The target was a DUF1153 domain-containing protein.

Target sequence: MQTTAQPTVIHRTPEQLRAQRQRLLDAVHMTHDQLRERAETYSLSMEELDVWHTIEGIDYLLEGDC

Starting minibinder sequence: GKTYTIEIGNFIEPDGTRRAHMMVYKEGGTKPPGVVPVPEILLKDDGPISNPEITDKYAIKEILKNVKERKKYEKKRLKRLKKLKKKKLNQ

Computed backbone of the complex, before any changes:
């Protein structure tokens, strides 16, 4: 039996992305502005940085819905 | 409604760390339009997902770019922490 590895594919609506974004902010206990400031001043932990980059990716996707 | 497609796969980074990365595709963009690391907190929310290894040449190129940028951040963060520690010792 041949098994072909496939990437995990997830579909998200803008509403789902916004909810996921808020859960990320809640998990790090920071606002978006606090994350941005700390990212710019290299004050985030590496785990918090990964959260910030994920939020940037979500915002990049949502930017096209304006 | 509009939906966005996100592909998730694993990659063994040059330092040996195995990390999940997601590839996000924007409508009308070239592929891949962006690749970002997936924080482990998102993996817990969706439960354990069996992610295949990323083999796409263009995705790997973007991942390596992001790994390099992440390492640059880490160096600057450590430099900032060392500077703050030195300032406290001088007080």
């Amino acid at each position: 039996m041949q098994t072909t590895a496939q990437p995990t594919v997830i579909h998200r609506t803008p509403e789902q992305l916004r909810a996921q974004r808020q859960r990320l902010l809640d998990a790090v206990h920071m606002t978006h502005d606090q994350l941005r400031e700390r990212a710019e001043t290299y004050s985030l932990s590496m785990e918090e940085l990964d959260v910030w980059h994920t939020i940037e990716g979500i915002d990049y996707l949502l930017e096209g819905d304006c | 409604g509009k939906t966005y497609t996100i592909e998730i796969g694993n990659f063994i980074e040059p330092d040996g760390t195995r990390r999940a990365h997601m590839m996000v595709y924007k409508e009308g963009g070239t592929k891949p339009p962006g690749v970002v690391p997936v924080p482990e907190i998102l993996l817990k929310d969706d439960g354990p997902i069996s992610n295949p290894e990323i083999t796409d040449k263009y995705a790997i190129k973007e991942i390596l770019k992001n790994v390099k940028e992440r390492k640059k951040y880490e160096k600057k963060r450590l430099k900032r922490l060392k500077k703050l520690k030195k300032k406290k010792l001088n007080q």

All structures and binding effects described here were computed, and none of the binders was made or tested.

## Mutant 1: Y25W + K76W

Y25W + K76W was predicted to be neutral, and the starting design remained the parent. In the binder's second helix, K76 had lain against target Y42 and hydrogen-bonded to it; tryptophan kept the contact without the bond. Position 25, in the second strand, only grazed target L61 with either ring. Binder V36 gained a contact with target H53, but the larger aromatic side chains brought no net advantage.

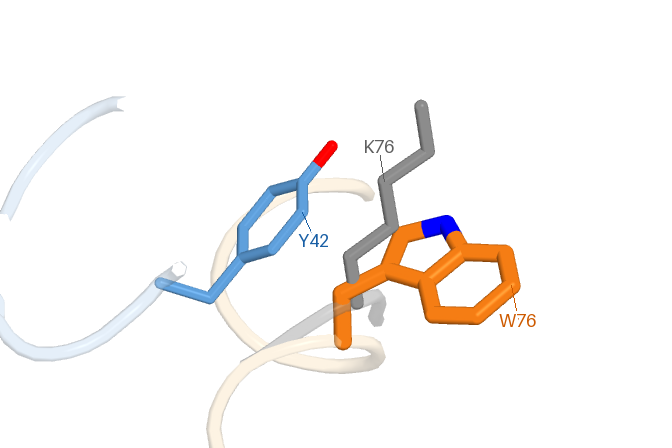
K76W beside target Y42, with the old side chain in gray, the new one in orange and the target residue in blue. Each close-up shows one of several predicted models, with close polar atoms joined by dashes; the description keeps to bonds found in a majority of the models.

## Mutant 2: V24I + D46F

With V24I + D46F, predicted affinity rose, and this mutant became the parent. In the binder's first helix, position 46 exchanged a salt bridge to target R12 for nonpolar contact with I10 on the target's strand. Isoleucine at 24, in the second strand, met target L61 as valine had. Contacts appeared elsewhere, including binder M22 against target T54, while the losses included the salt bridge from binder R19 to target D50. Greater hydrophobic burial may explain the gain, although neither change was tested alone.

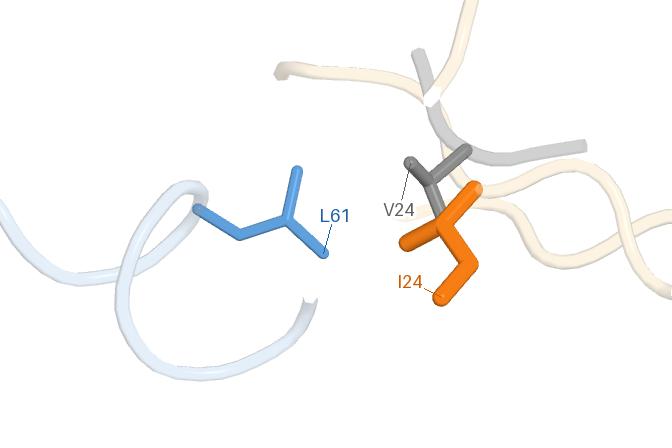
V24I next to target L61.

## Mutant 3: Y73A

Y73A was expected to be a far weaker binder and was not kept. From the binder's second helix, the tyrosine had nestled among target A39, Y42, L44, M46 and L49 and hydrogen-bonded to the backbone of S43 and L44. Alanine reached only Y42, and binder R80 lost its bond to the backbone of target T41. A methyl group was presumably too small to fill this site, formed by a target loop and its flanking helices.

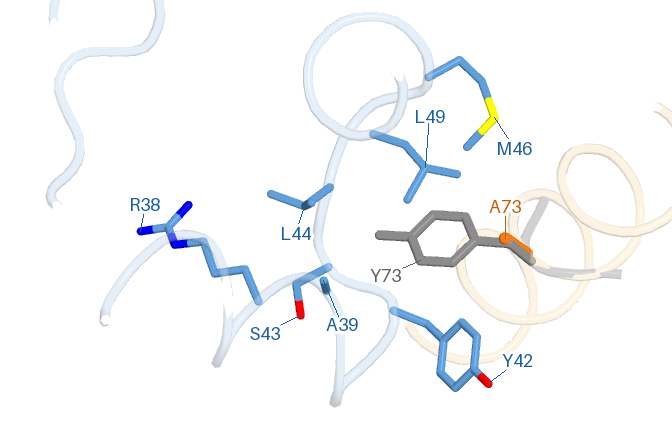
Y73A among target A39, Y42, S43, L44, M46 and L49.

## Mutant 4: Y4E + Y73M

Predicted affinity fell sharply for Y4E + Y73M, leaving the parent in place. In the binder's first strand, glutamate preserved the backbone pairing with target R12 and contact with L17 and L61. It lost the tyrosine's contacts with target P14 and L62 and its hydrogen bonds to D65 and the L61 backbone. Methionine at 73 touched only target Y42 and L49, with no bonds to the loop. A charge in a largely nonpolar patch and an underfilled site could both have contributed.

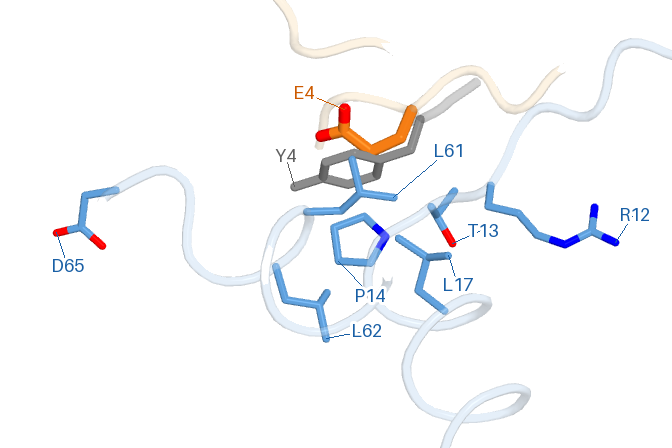
Y4E with target R12, P14, L17, L61, L62 and D65.

## Mutant 5: Y73Q

Y73Q was predicted to be strongly deleterious and was set aside. Like methionine, glutamine reached target Y42 and L49 but missed A39, L44 and M46. Although its amide can form hydrogen bonds, it did not reproduce those to the target's loop backbone. Together with the alanine result, this suggested that the site needed a broad, rigid ring that both filled the space and held a polar tip against the loop.

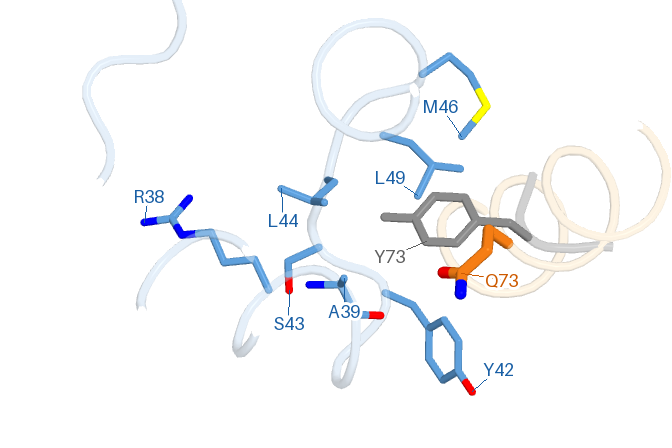
Y73Q facing target A39, Y42, S43, L44, M46 and L49.

## Mutant 6: D45E

D45E left predicted affinity about the same, and the parent was retained. In the binder's first helix, aspartate already formed a salt bridge with target R23. The longer glutamate maintained it and added a hydrogen bond to Q20 on the same target helix. Such a bond may be worth little when water can satisfy both partners.

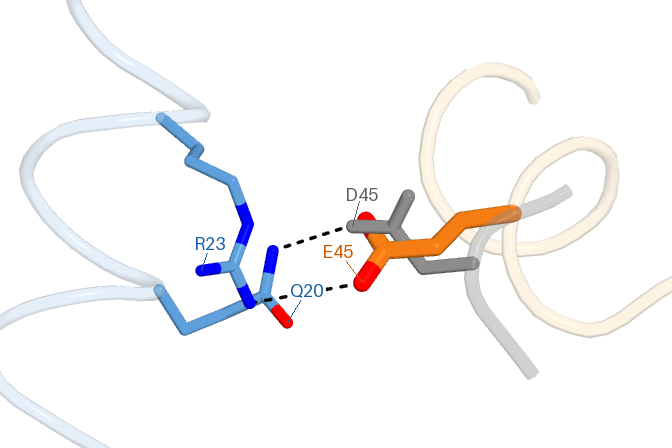
D45E opposite target Q20 and R23.

## Mutant 7: V36A + F46E

V36A + F46E was expected to be a much weaker binder and was discarded. In the parent, V36 in the third strand had rested on target H53, and F46 on target I10. The mutant could not be placed reliably on the target, so its contacts were unknown. Both changes removed nonpolar surface, a plausible cause that could not be assigned to either alone.

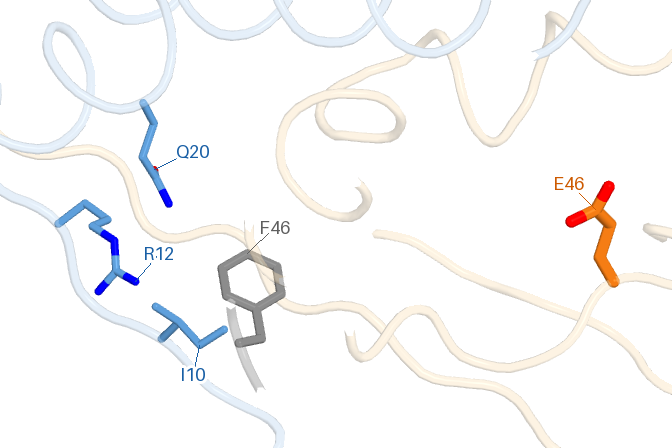
F46E near target I10, R12 and Q20, with the mutant superimposed on the parent's pose.

## Mutant 8: G34V

G34V was predicted to be beneficial and was carried forward. Glycine, in the binder's third strand, had made no lasting contact with the target, whereas valine fitted against G57, Y60 and L61 on a target helix. Because target G57 lacks a side chain, it probably left a hollow suited to a compact hydrophobic group. Binder K31 also engaged target Y60, and binder T5 gained a hydrogen bond to target H11.

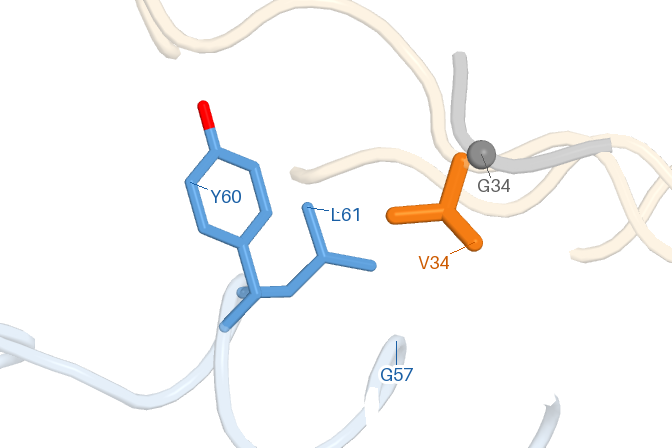
G34V against target G57, Y60 and L61.

## Mutant 9: R77H

Predicted affinity held steady with R77H, which was not adopted. Arginine, in the binder's second helix, had hydrogen-bonded to the backbone of target L44 and leaned on S45. Histidine kept that bond, added one to the target Y42 backbone and lay against S43 instead. The shorter side chain appeared to offer an equivalent way of meeting the same loop.

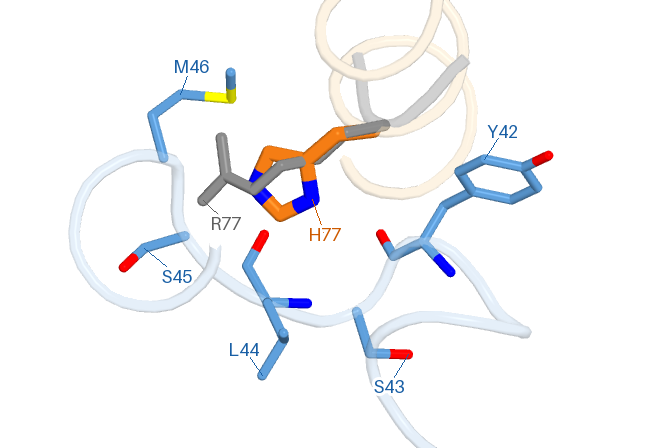
R77H along target residues Y42 to M46.

## Mutant 10: I6L + K31E

I6L + K31E was expected to be a weaker binder, so the parent stood. Leucine, in the first strand, retained the backbone pairing with target I10 and added contact with R12. In a binder loop, K31 had lain on target Y60 and bonded to the backbone of Y60 and E63; glutamate held none of these contacts. Carbonyls near the end of a helix generally suit a positive side chain, making the charge reversal a plausible cause. However, binder T5 and I8 also lost contacts, so I6L could not be excluded.

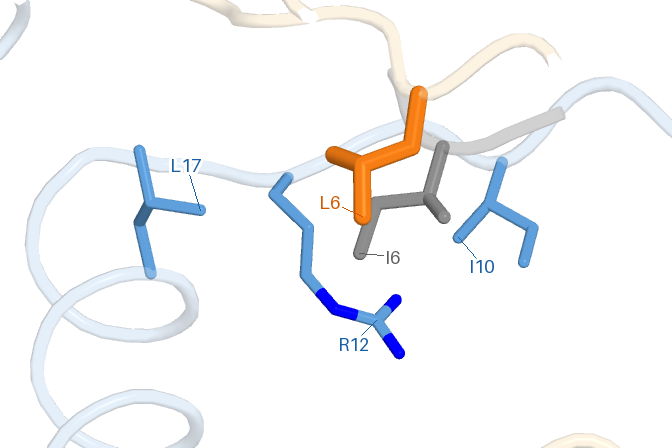
I6L with target I10, R12 and L17.

## Mutant 11: Y4I + I8Q

For Y4I + I8Q, predicted affinity fell, and neither change was kept. Both first-strand positions retained their backbone pairing with the target. Isoleucine at 4 touched target R12 and L17 but no longer reached P14, L61 or L62, and it could not bond to D65. Glutamine at 8 gave up the packing against target T8. Strand pairing therefore seemed insufficient without the accompanying side-chain contacts, though the share of each change was unresolved.

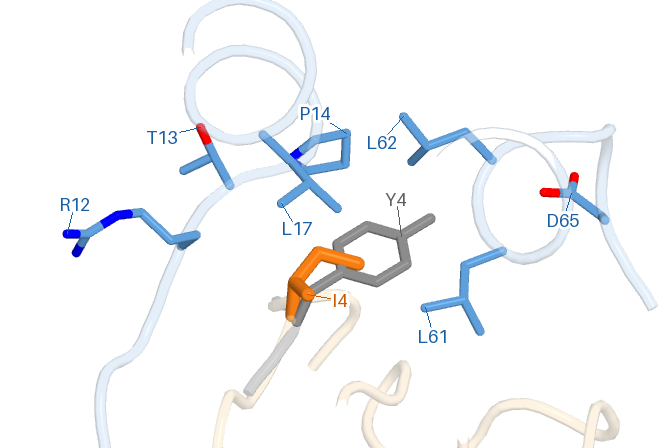
Y4I among target R12, P14, L17, L61, L62 and D65.

## Mutant 12: E40R + E74M

E40R + E74M was predicted to be neutral and did not replace the parent. In the binder's first helix, E40 had sat close to the like charge of target E47. Arginine removed that pairing and preserved the hydrogen bond from the binder backbone to E47. In the second helix, methionine at 74 contacted target M46 just as glutamate had. Any relief of repulsion may have been small, or offset by losses such as the salt bridge from binder K2 to target D65.

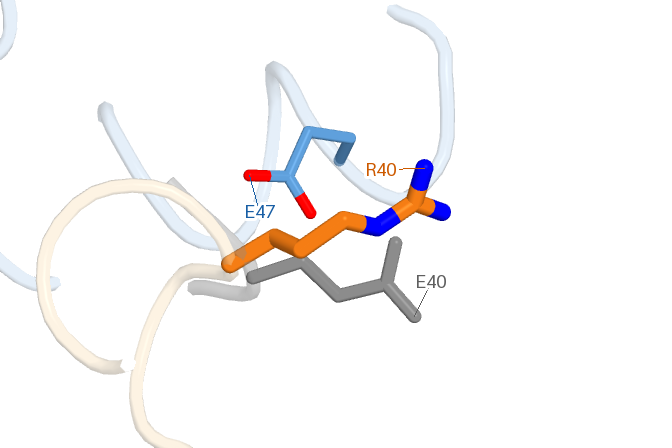
E40R beside target E47.

## Mutant 13: I6Q + V38I

I6Q + V38I was expected to bind about as well as the parent, which was retained. Glutamine at 6 kept the backbone pairing with target I10, lay against R12 and hydrogen-bonded to R12 and Q20. Binder loop position 38 had no persistent target contact with either side chain. The new polar bonds may only have repaid the cost of removing water from the amide.

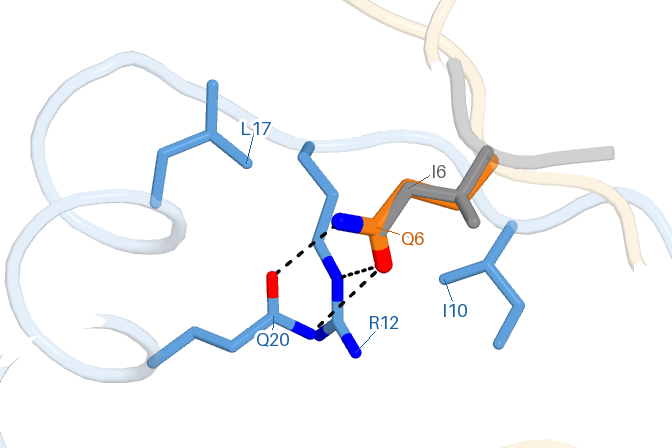
I6Q near target I10, R12, L17 and Q20.

## Mutant 14: T5N + D45E

Predicted affinity rose with T5N + D45E, and both changes entered the parent. In the first strand, asparagine maintained the hydrogen bond to target H11 and added contact with V9. Binder D45 had only brushed target Q20 and R23 in this background, whereas glutamate formed a hydrogen bond and a salt bridge with them, respectively. The gain came despite the loss of pairing between binder I8 and target T8. D45E alone had been neutral in mutant 6, but there aspartate already reached R23, so the comparison did not establish T5N as the cause.

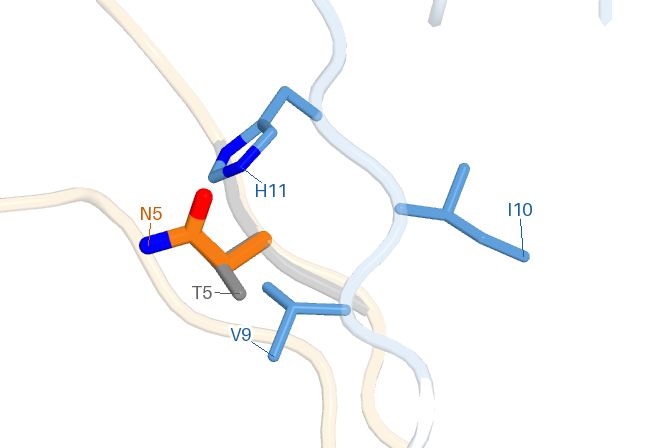
T5N alongside target V9, I10 and H11.

## Mutant 15: R77F

R77F made no appreciable difference to predicted affinity and was not kept. Phenylalanine lost the arginine's hydrogen bond to the target L44 backbone but spread across S43, L44 and S45. The broader contact may have compensated, or this position may have contributed little. As with histidine, the arginine itself appeared dispensable.

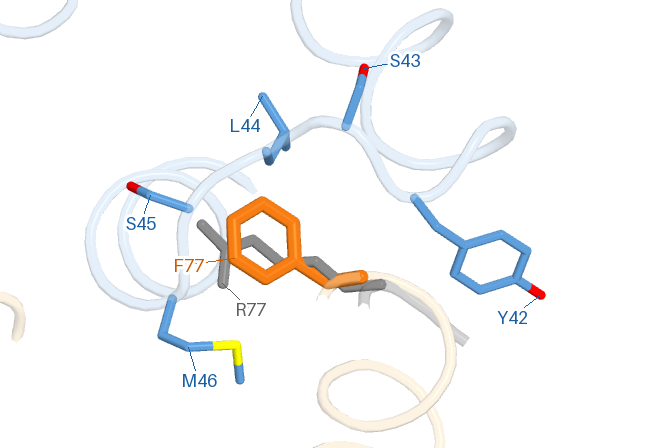
R77F beside target residues Y42 to M46.

## Mutant 16: T3S + R77N

T3S + R77N was predicted to be neutral, and the parent was unchanged. Position 3, just before the binder's first strand, made only glancing contact with the target as either threonine or serine. Asparagine at 77 left target L44 and S45 for Y42, touching it and bonding to its backbone. The target loop seemed to offer alternative partners to side chains of quite different lengths.

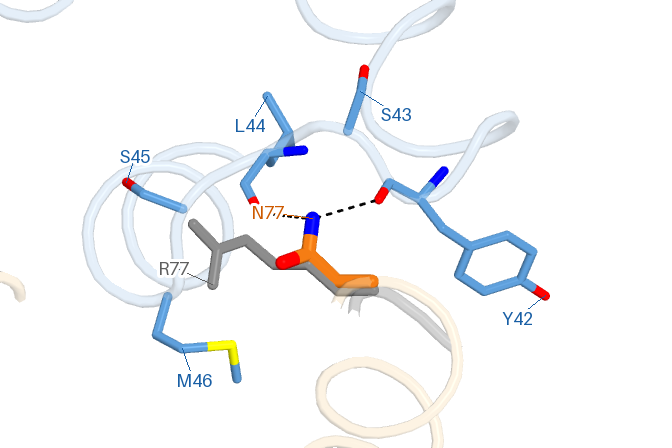
R77N with target residues Y42 to M46.

## Mutant 17: K26S + T55V

K26S + T55V was expected to be neither a stronger nor a weaker binder and was not carried forward. In the second strand, serine gave up the lysine's contact and salt bridge with target D65. In a binder loop, valine at 55 kept the backbone pairing with target Q2 but replaced the threonine's hydrogen bonds to the Q2 and T3 backbone with packing. Unless the two effects cancelled, neither set of polar side-chain contacts appeared essential.

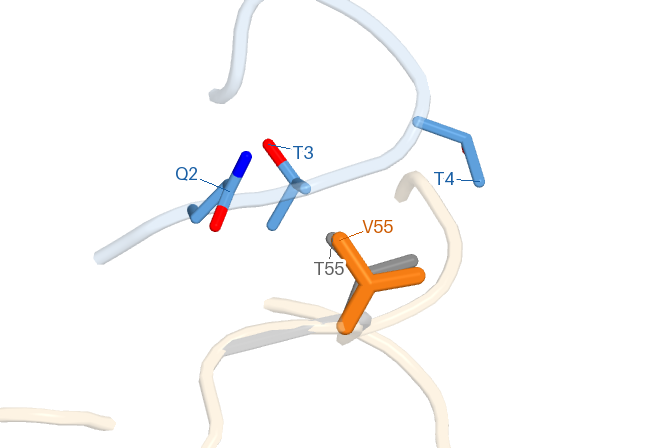
T55V next to target Q2, T3 and T4.

## Mutant 18: T3W

With T3W, predicted affinity stayed level, and the parent was kept. Threonine had scarcely reached target H11 and R12, while tryptophan lay against H11 and T13. The added contact did not explain the flat result, although a ring that remained largely exposed would be expected to contribute little.

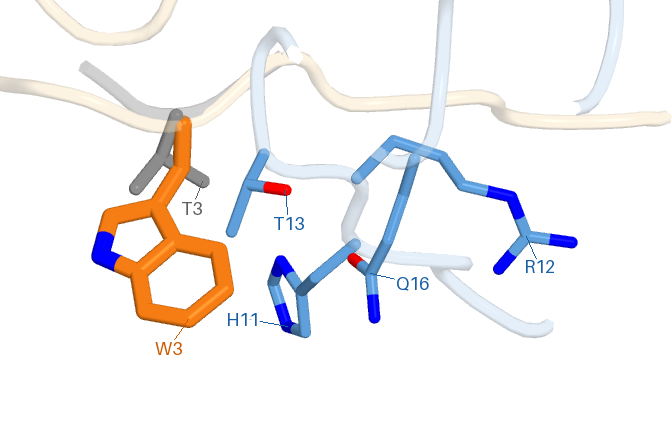
T3W near target H11, R12, T13 and Q16.

## Mutant 19: I41S

I41S was predicted to be neutral and was not adopted. In the binder's first helix, serine lost the isoleucine's contact with target A27, kept the bond from its own backbone to target E47 and added a side-chain bond to the same glutamate. A small hydrophobic contact seemed to have been traded for a polar one of similar value.

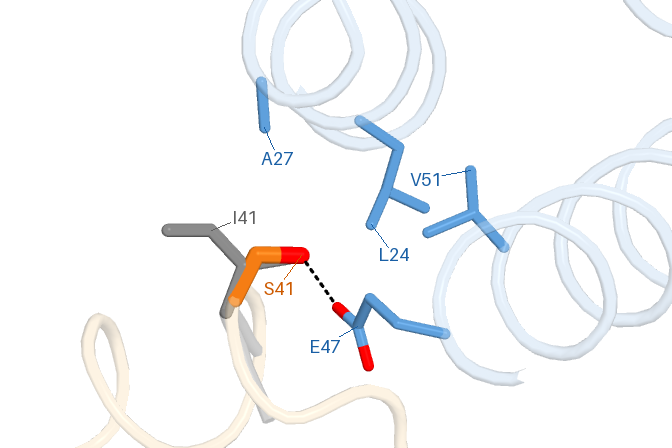
I41S among target L24, A27, E47 and V51.

## The final design and the target's preferences

The best design overall was mutant 14, which carried T5N + V24I + G34V + D45E + D46F. It was expected to be a far stronger binder than the starting design, and its interface was modelled with confidence.

Final sequence: GKTYNIEIGNFIEPDGTRRAHMMIYKEGGTKPPVVVPVPEILLKEFGPISNPEITDKYAIKEILKNVKERKKYEKKRLKRLKKLKKKKLNQ

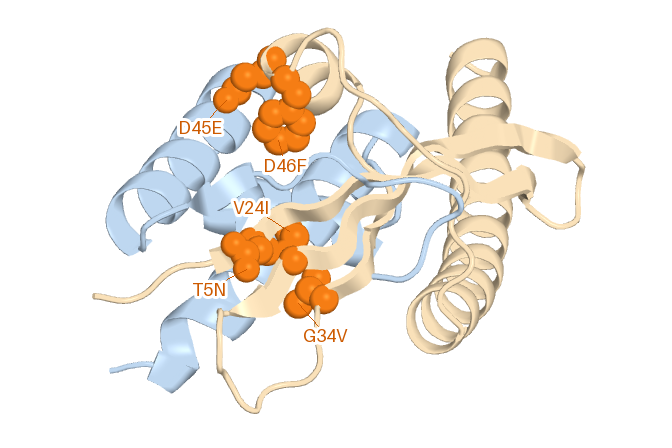
The whole final complex, with the target in pale blue, the binder in pale orange and the side chains that differ from the start as orange spheres.

The predictions most clearly favored tyrosine at binder position 73, with its ring among target A39, Y42, M46 and L49 and its hydroxyl at the loop backbone. They also favored a compact hydrophobic residue, valine, at 34 against target G57, Y60 and L61. Both preferences rested on single changes.

Paired changes supported, less directly, tyrosine at binder position 4 to span target P14, L17, L61 and L62 while the first strand paired with target I10 and R12. Similar evidence favored nonpolar side chains at binder positions 24, 36 and 46, lysine at 31 near the end of the target helix bearing Y60, and asparagine at 5 together with glutamate at 45.

Binder position 77 accepted varied side chains, and the changes tried at 3 and 41 were tolerated, so an extra contact was no guarantee of higher predicted affinity. Above all, the predictions argued against small or flexible replacements for binder Y73. They also disfavored combinations that removed the ring at 4, placed glutamate at 4 or 31, or stripped nonpolar surface from 36 and 46 together.